The target was a DUF2507 domain-containing protein from Gracilibacillus.

Target sequence: MGQKQTNVATILANLHSTNSGYDVLRYFCLPDMLGKEADMVLYMMGKNLARQSECATTQEIQEFFRHTGWGELLLTTEKRKGYQFILEGEVVQARIETIQAIEFYLESGFLAESLTMIDNNQYECFVDLKQDHAKLEVITSS

Starting minibinder sequence: MSYEERLERIRREAEESLERLIARGILTSEEDKEAFRAVGAFILAVKRGDKAVARRLIRERRAQ

Here is the predicted structure of the unmutated complex.
Amino acid sequence: MGQKQTNVATILANLHSTNSGYDVLRYFCLPDMLGKEADMVLYMMGKNLARQSECATTQEIQEFFRHTGWGELLLTTEKRKGYQFILEGEVVQARIETIQAIEFYLESGFLAESLTMIDNNQYECFVDLKQDHAKLEVITSS
Amino acid sequence: MSYEERLERIRREAEESLERLIARGILTSEEDKEAFRAVGAFILAVKRGDKAVARRLIRERRAQ
Repeated sequence: MGQKQTNVATILANLHSTNSGYDVLRYFCLPDMLGKEADMVLYMMGKNLARQSECATTQEIQEFFRHTGWGELLLTTEKRKGYQFILEGEVVQARIETIQAIEFYLESGFLAESLTMIDNNQYECFVDLKQDHAKLEVITSS
Repeated sequence: MSYEERLERIRREAEESLERLIARGILTSEEDKEAFRAVGAFILAVKRGDKAVARRLIRERRAQ
């Protein structure tokens, strides 16, 4: 495992929510165990979680994000061939500011697969990191 | 590096990642291995910011 991993003390000092245990597991323990391929595995885990959650609407996806503490998910564009979302909020900003090599592959895999199931159309999700939010671009193969 | 060179390099690295995950016992079932084959290269392209290659990999979707 590389030296780019955010240490536990930094997480505890900067992520002050009742979700400290989640952040330690999600952003330290999982990447540490999974190693170099963590991002790819997390994306697959997100897809599996979506299949177990079976969100039926974009509103249910947004509620899932709120309930799990993943952040505020805002739908900004809906087109025939895809969607654009923004992942934002105080916890997201804190994670972006705190965690070295921050990523959202668990979340993007969940979003892609949830929408695949809702629309019966194959999607994948791009993540573009910004200073205090992430753009999640959902695209189809066609 | 040319588009074709980037695409081929990403495919090769995804295969190397698959082999490492199998060797470490992280991917054991054929379902998990197939799931990785479907998305591994795509995620590598995304991590590198290579939208052109990422879109190509989605389009091809390993003819199945």

Nothing was measured experimentally; all structures and outcomes below are computational predictions.

## Mutant 1

The binder received p.Ser17Ile and p.Val46Ala. In helix 1, Ser17 had hydrogen-bonded to target Glu37 and touched Met40; in helix 2, Val46 had rested against target Tyr105 and Phe126. Predicted binding was essentially unchanged, and the starting sequence remained the working design. Ile17 kept both neighbours without the hydrogen bond, and Ala46 kept only Phe126, suggesting that the lost contacts were dispensable or compensated.

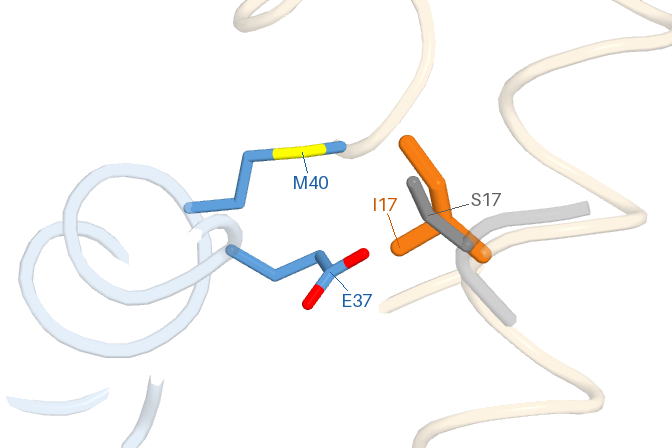
Binder mutation p.Ser17Ile, with the old side chain gray, the new one orange, and target Glu37 and Met40 blue. Here and below, any dashes link polar atoms that lie close in one sampled model; the text follows the consensus of the predictions, so the two can differ.

## Mutant 2

This mutant combined p.Ile26Val and p.Lys51Ala. Loop residue Ile26 had grazed target Leu34, while Lys51 in helix 3 had contacted target Phe126 and formed a salt bridge with Glu137. Predicted affinity fell, and both mutations were dropped. Val26 only brushed target Val41, and Ala51 made no lasting contact, so the missing salt bridge was a plausible cause.

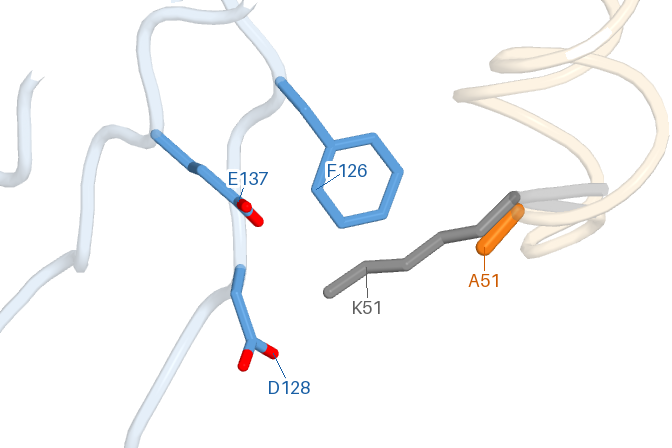
Mutation p.Lys51Ala beside target Phe126, Asp128 and Glu137.

## Mutant 3

Before p.Gly40Ala and p.Ile58Val, binder Gly40 had scarcely reached target Met40, and Ile58 had lain against target Glu124, Ile139 and Ser141. Predicted binding was stronger, making this the working design. Ala40 settled against Met40, and Val58 exchanged Ser141 for target Thr140. The added methyl group may have filled a gap and steadied helix 2, although neither mutation was tested alone.

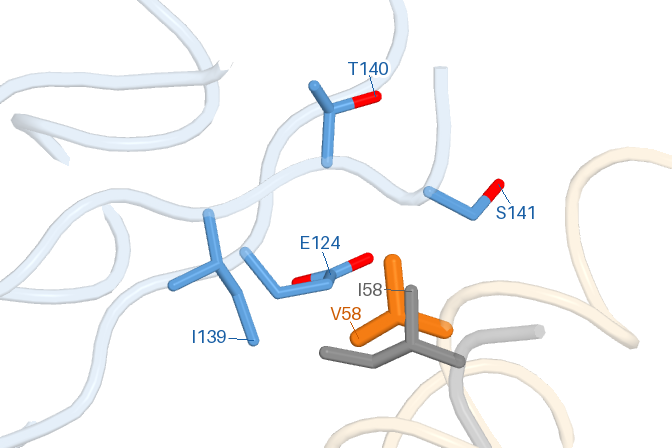
Mutation p.Ile58Val with target Glu124, Ile139, Thr140 and Ser141.

## Mutant 4

Mutations p.Arg20Trp and p.Arg55Met replaced arginines that had formed salt bridges with target Glu37 and Glu137, respectively. The mutant had weaker predicted binding and was set aside. Trp20 lay along target Gly35 to Glu37, and Met55 still touched target Ile139, but nonpolar contact apparently could not replace the charge pairs.

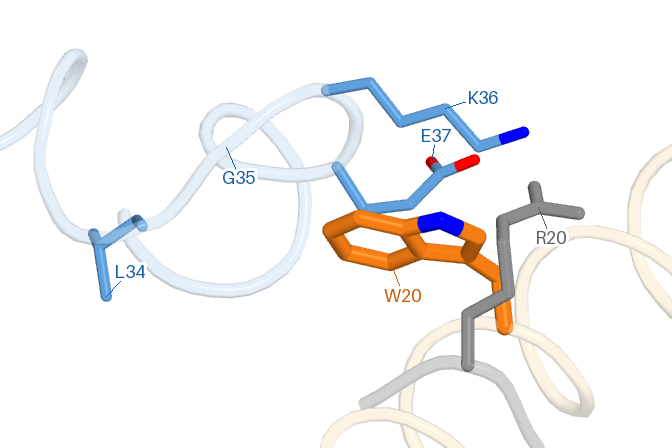
Mutation p.Arg20Trp near target Gly35, Lys36 and Glu37.

## Mutant 5

Next came p.Arg24Val and p.Val39Thr. Binder Arg24 had hydrogen-bonded to the backbone of target Met33 and Leu34, and Val39 had contacted target Tyr43 and Lys47. Predicted affinity fell, leaving the working design unchanged. Thr39 kept both neighbours, whereas Val24 disengaged. The lost hydrogen bonds, or a hydroxyl in a formerly nonpolar contact, could have been responsible.

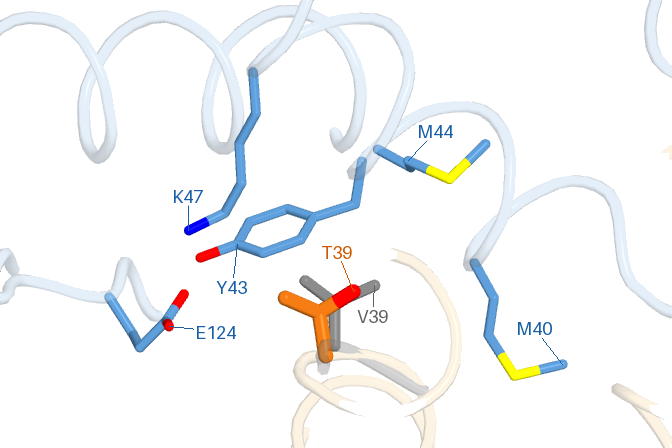
Mutation p.Val39Thr among target Tyr43, Met44 and Lys47.

## Mutant 6

The pair p.Ser17Gln and p.Arg59Tyr altered the serine bonded to target Glu37 and an arginine touching target Ser141. Binding was predicted to be weaker, and neither was kept. Tyr59 preserved its contact, but Gln17 lost the hydrogen bond and its contact with target Met40. Mutant 1 had tolerated losing that bond, so the bond alone did not explain the result.

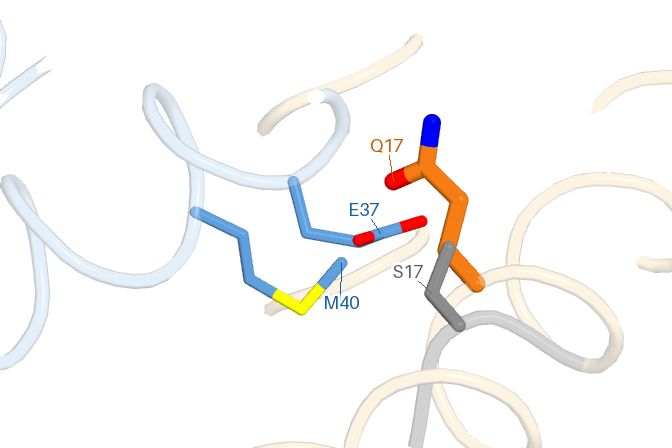
Mutation p.Ser17Gln with target Glu37 and Met40.

## Mutant 7

This mutant carried p.Val46Asp and p.Arg61Ala. Binder Val46 had touched target Tyr105 and Phe126; Arg61 had paired with target Glu124 while lying near the like charge of target Lys47. Predicted affinity rose, and both mutations entered the working design. Asp46 stayed against Phe126 and hydrogen-bonded to Tyr105 and the backbone of target Val127, while Ala61 left the interface. New hydrogen bonds, relief of repulsion, or both may have helped.

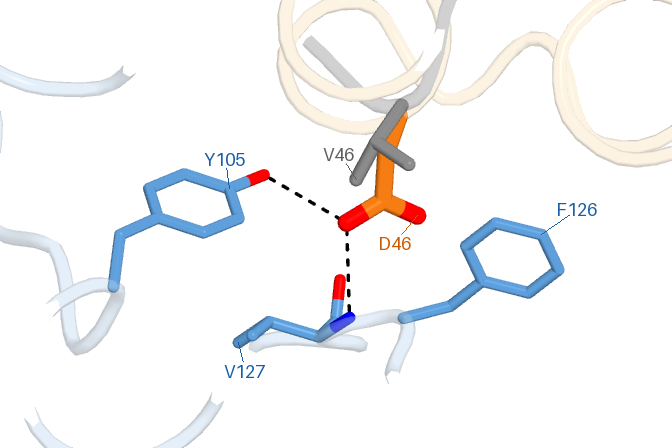
Mutation p.Val46Asp beside target Tyr105, Phe126 and Val127.

## Mutant 8

Mutations p.Asp46Pro and p.Lys51Arg replaced that hydrogen-bonding aspartate and a lysine that now only skimmed target Phe126 to Asp128. Predicted binding was much weaker, and the mutant was discarded. Arg51 formed a salt bridge with target Glu137, but Pro46 had no persistent contact. Proline removed the aspartate's hydrogen bonds and probably also disturbed helix 2.

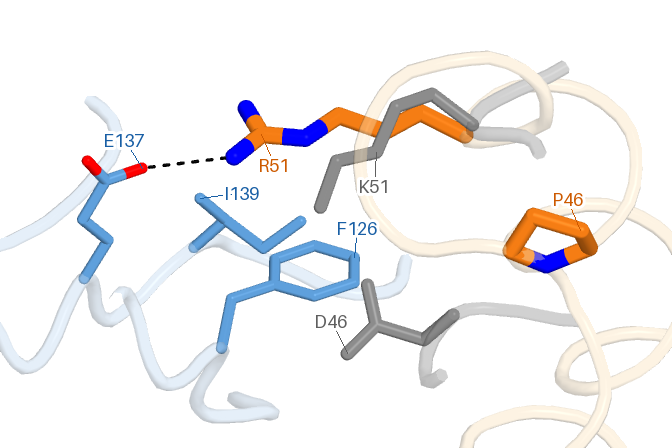
Mutations p.Lys51Arg and p.Asp46Pro near target Phe126, Glu137 and Ile139, with the old binder overlaid on the new pose.

## Mutant 9

Here p.Ile43Val accompanied p.Asp46Phe. Binder Ile43 had sat among target Asp39, Met40, Tyr43 and Tyr105, one turn from Asp46 and its bonds to target Tyr105 and Val127. Predicted affinity fell, so the working design stood. Val43 retained all four neighbours, while Phe46 met target Phe126 and Val127 without hydrogen bonding, which seemed the likelier cost.

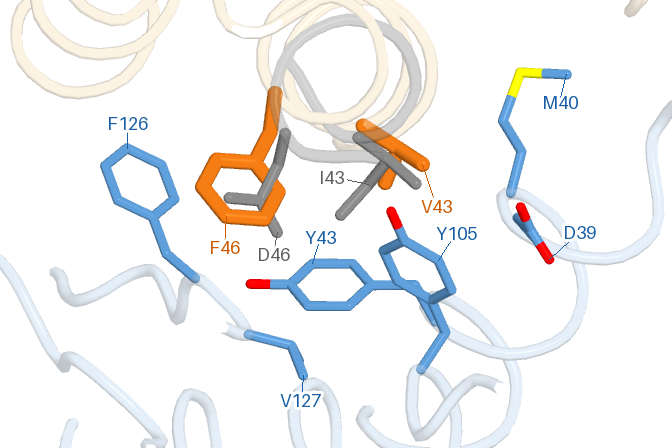
Mutations p.Ile43Val and p.Asp46Phe with target Met40, Tyr43, Tyr105 and Phe126.

## Mutant 10

Mutations p.Ile43Met and p.Lys47Arg changed the same isoleucine and binder Lys47, which had a salt bridge to target Asp39 and a backbone hydrogen bond to target Tyr105. Predicted affinity fell sharply, and both were rejected. Met43 kept the same neighbours; Arg47 kept the salt bridge but traded Tyr105 for the backbone of target Ala101 and Ile102. These contacts did not readily explain so large a loss.

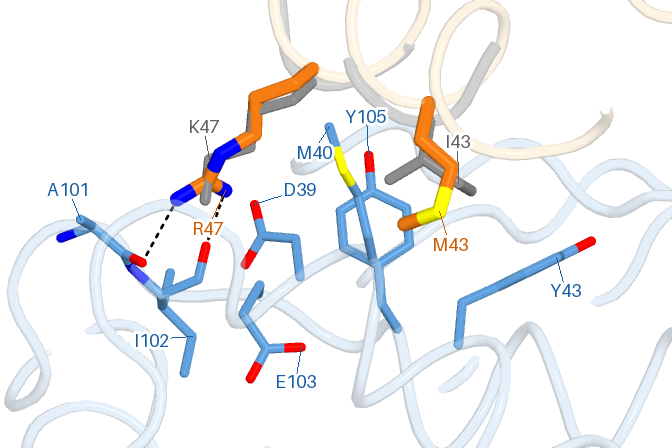
Mutations p.Ile43Met and p.Lys47Arg with target Asp39, Ala101, Ile102 and Tyr105.

## Mutant 11

This mutant joined p.Ile43Val with p.Lys51Arg. Ile43 had contacted target Asp39, Met40, Tyr43 and Tyr105, whereas Lys51 had only grazed the target strand around Phe126. Stronger predicted binding made this the working design. Val43 preserved its contacts, and Arg51 engaged target Phe126 and Glu137, plausibly because arginine's reach allowed a salt bridge. Both mutations had appeared in mutants 8 or 9, implicating the replacement of Asp46 in those losses.

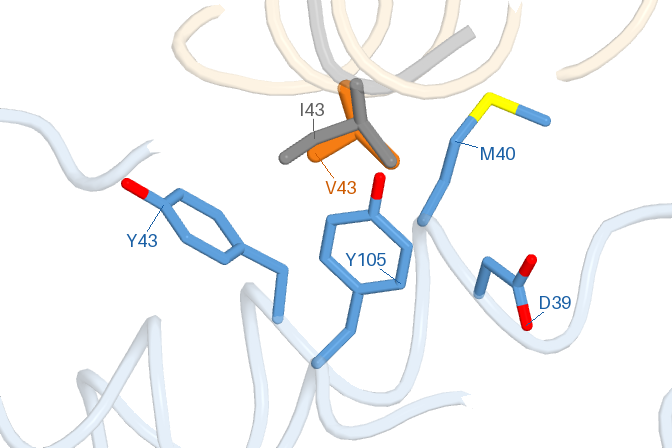
Mutation p.Ile43Val among target Asp39, Met40, Tyr43 and Tyr105.

## Mutant 12

Before p.Ile26Val and p.Phe42Gly, binder Ile26 had touched target Leu34, and Phe42 had spanned target Tyr43, Glu124, Cys125 and Phe126. Predicted binding was far weaker, and neither was retained. Both new residues lacked stable target contacts. Removing a ring that bridged the target's helix and strand probably mattered most, and glycine may also have loosened helix 2.

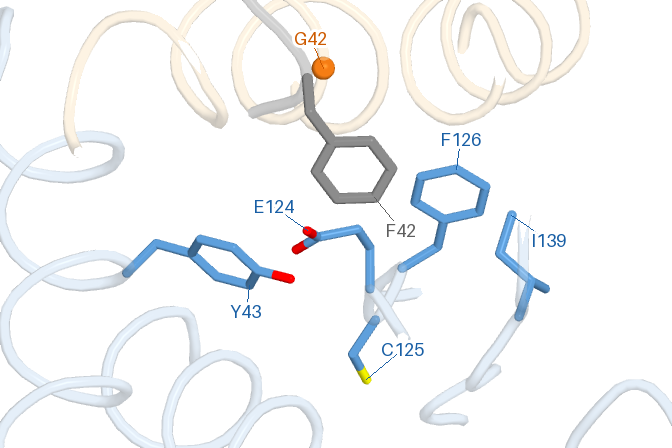
Mutation p.Phe42Gly beside target Tyr43, Glu124, Cys125 and Phe126.

## Mutant 13

Mutations p.Ala40Val and p.Phe42Ala altered the alanine facing target Met40 and the same bridging ring. A large fall in predicted affinity left the working design in place. Val40 additionally reached target Met44, but Ala42 hardly met target Phe126. Because alanine favors helices, the result suggested a need for the ring itself, although crowding by Val40 remained possible.

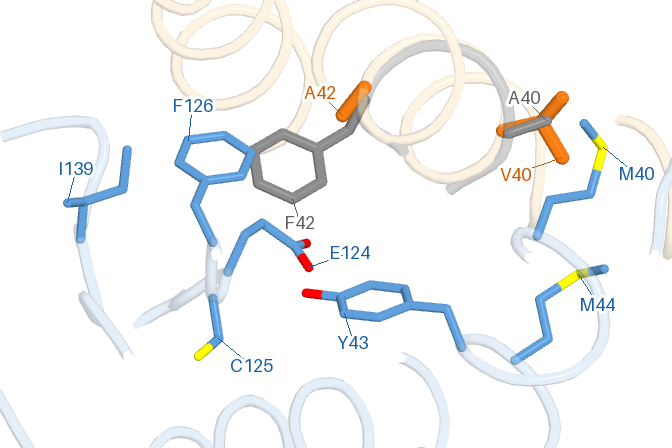
Mutations p.Phe42Ala and p.Ala40Val with target Met40, Tyr43, Met44 and Phe126.

## Mutant 14

In helix 2, p.Val39Trp and p.Val43Asn replaced two valines that had both leaned on target Tyr43 and its neighbours. Binding was predicted to be much weaker, and the pair was dropped. The binder shifted, with Trp39 extending to target Glu124 through Phe126 and Asn43 hydrogen-bonding to target Asp39 and Tyr105. Added bulk and polarity probably disrupted the central fit despite these new contacts.

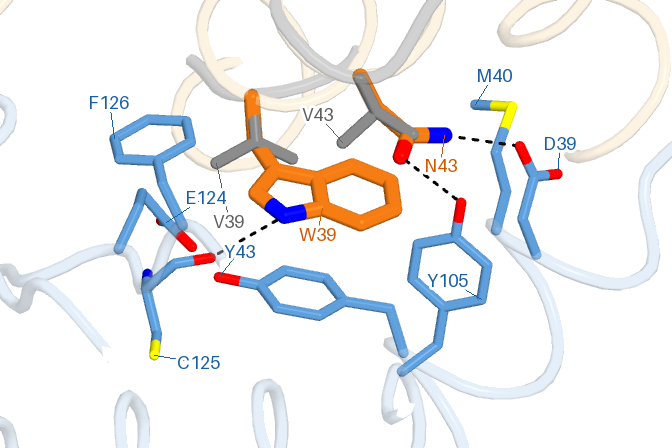
Mutations p.Val39Trp and p.Val43Asn near target Asp39, Tyr43, Tyr105 and Cys125, with the old binder overlaid on the new pose.

## Mutant 15

This mutant carried p.Arg51Ala and p.Val58His. Binder Arg51 had engaged target Phe126 and Glu137, and Val58 had touched target Glu124, Thr140 and Ser141. Predicted affinity fell, and neither mutation was adopted. His58 gained neighbours and a hydrogen bond to the Ser141 backbone, but Ala51 lost the salt bridge. As in mutant 2, losing that positive charge was a plausible cause.

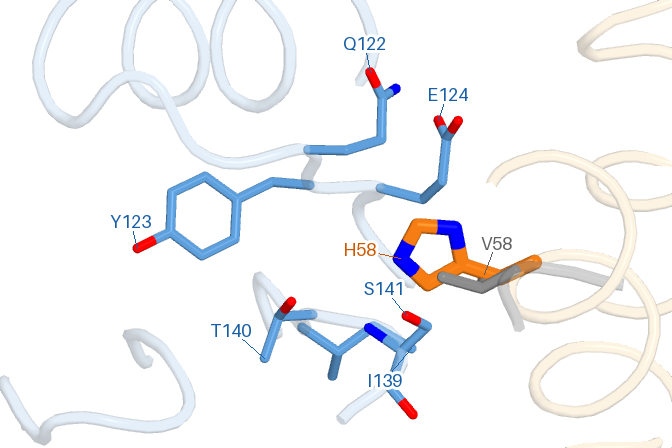
Mutation p.Val58His with target Gln122, Glu124, Ile139 and Ser141.

## Mutant 16

Here p.Asp46Phe was paired with p.Ala63Glu. Asp46 had bonded to target Tyr105 and Val127, while Ala63 had no regular target partner. Predicted binding was weaker, so the working design was retained. Phe46 touched target Tyr105, Phe126 and Val127 without hydrogen bonds. Glu63 remained unengaged, which strengthened the inference that aspartate suited position 46 better than phenylalanine.

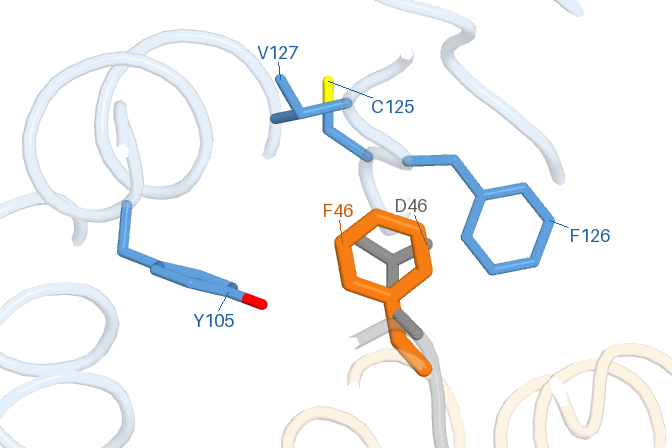
Mutation p.Asp46Phe beside target Tyr105, Phe126 and Val127.

## Mutant 17

Mutations p.Phe42Arg and p.Asp46Tyr replaced the ring between target Tyr43 and Phe126 and the aspartate bonded to target Tyr105 and Val127. Predicted affinity fell steeply, and both were discarded. Arg42 paired with target Glu124 but lost the aromatic contacts and approached the like charge of target Lys47. Tyr46 kept only the Val127 hydrogen bond. Either change could have contributed.

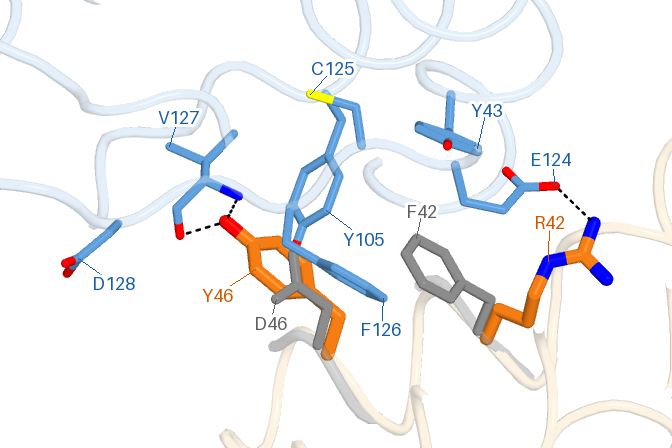
Mutations p.Asp46Tyr and p.Phe42Arg with target Tyr43, Tyr105, Glu124 and Val127.

## Resulting design and target preferences

Mutant 11 was the best design, with much stronger predicted binding than the start. It carried p.Gly40Ala, p.Ile43Val, p.Val46Asp, p.Lys51Arg, p.Ile58Val and p.Arg61Ala.

Final sequence: MSYEERLERIRREAEESLERLIARGILTSEEDKEAFRAVAAFVLADKRGDRAVARRLVREARAQ

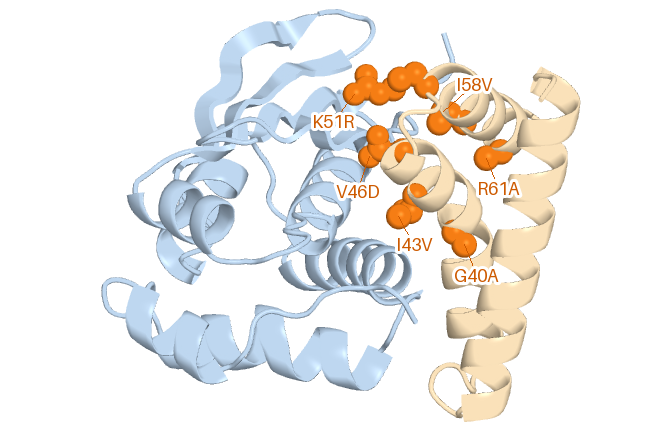
The final complex, with the target pale blue, the binder pale orange, and side chains differing from the start as orange spheres.

Because mutations came in pairs, individual preferences remained inferences. The predictions favored a compact nonpolar centre on binder helix 2: Val39, Ala40 and Val43 against the target helix bearing Met40 and Tyr43, with aromatic Phe42 reaching across to target Phe126. Beside it, they favored a short hydrogen-bond acceptor, Asp46, facing target Tyr105 and the Val127 backbone.

Around this centre, the favored binder offered positive side chains: Arg20 for target Glu37, Lys47 for target Asp39, Arg51 and Arg55 for target Glu137, and Arg24 for the target backbone at Met33 and Leu34. The predictions argued against removing these charges or the Phe42 ring, placing proline or aromatic residues at binder position 46, and introducing bulky or polar residues at positions 39 and 43, even where doing so added contacts.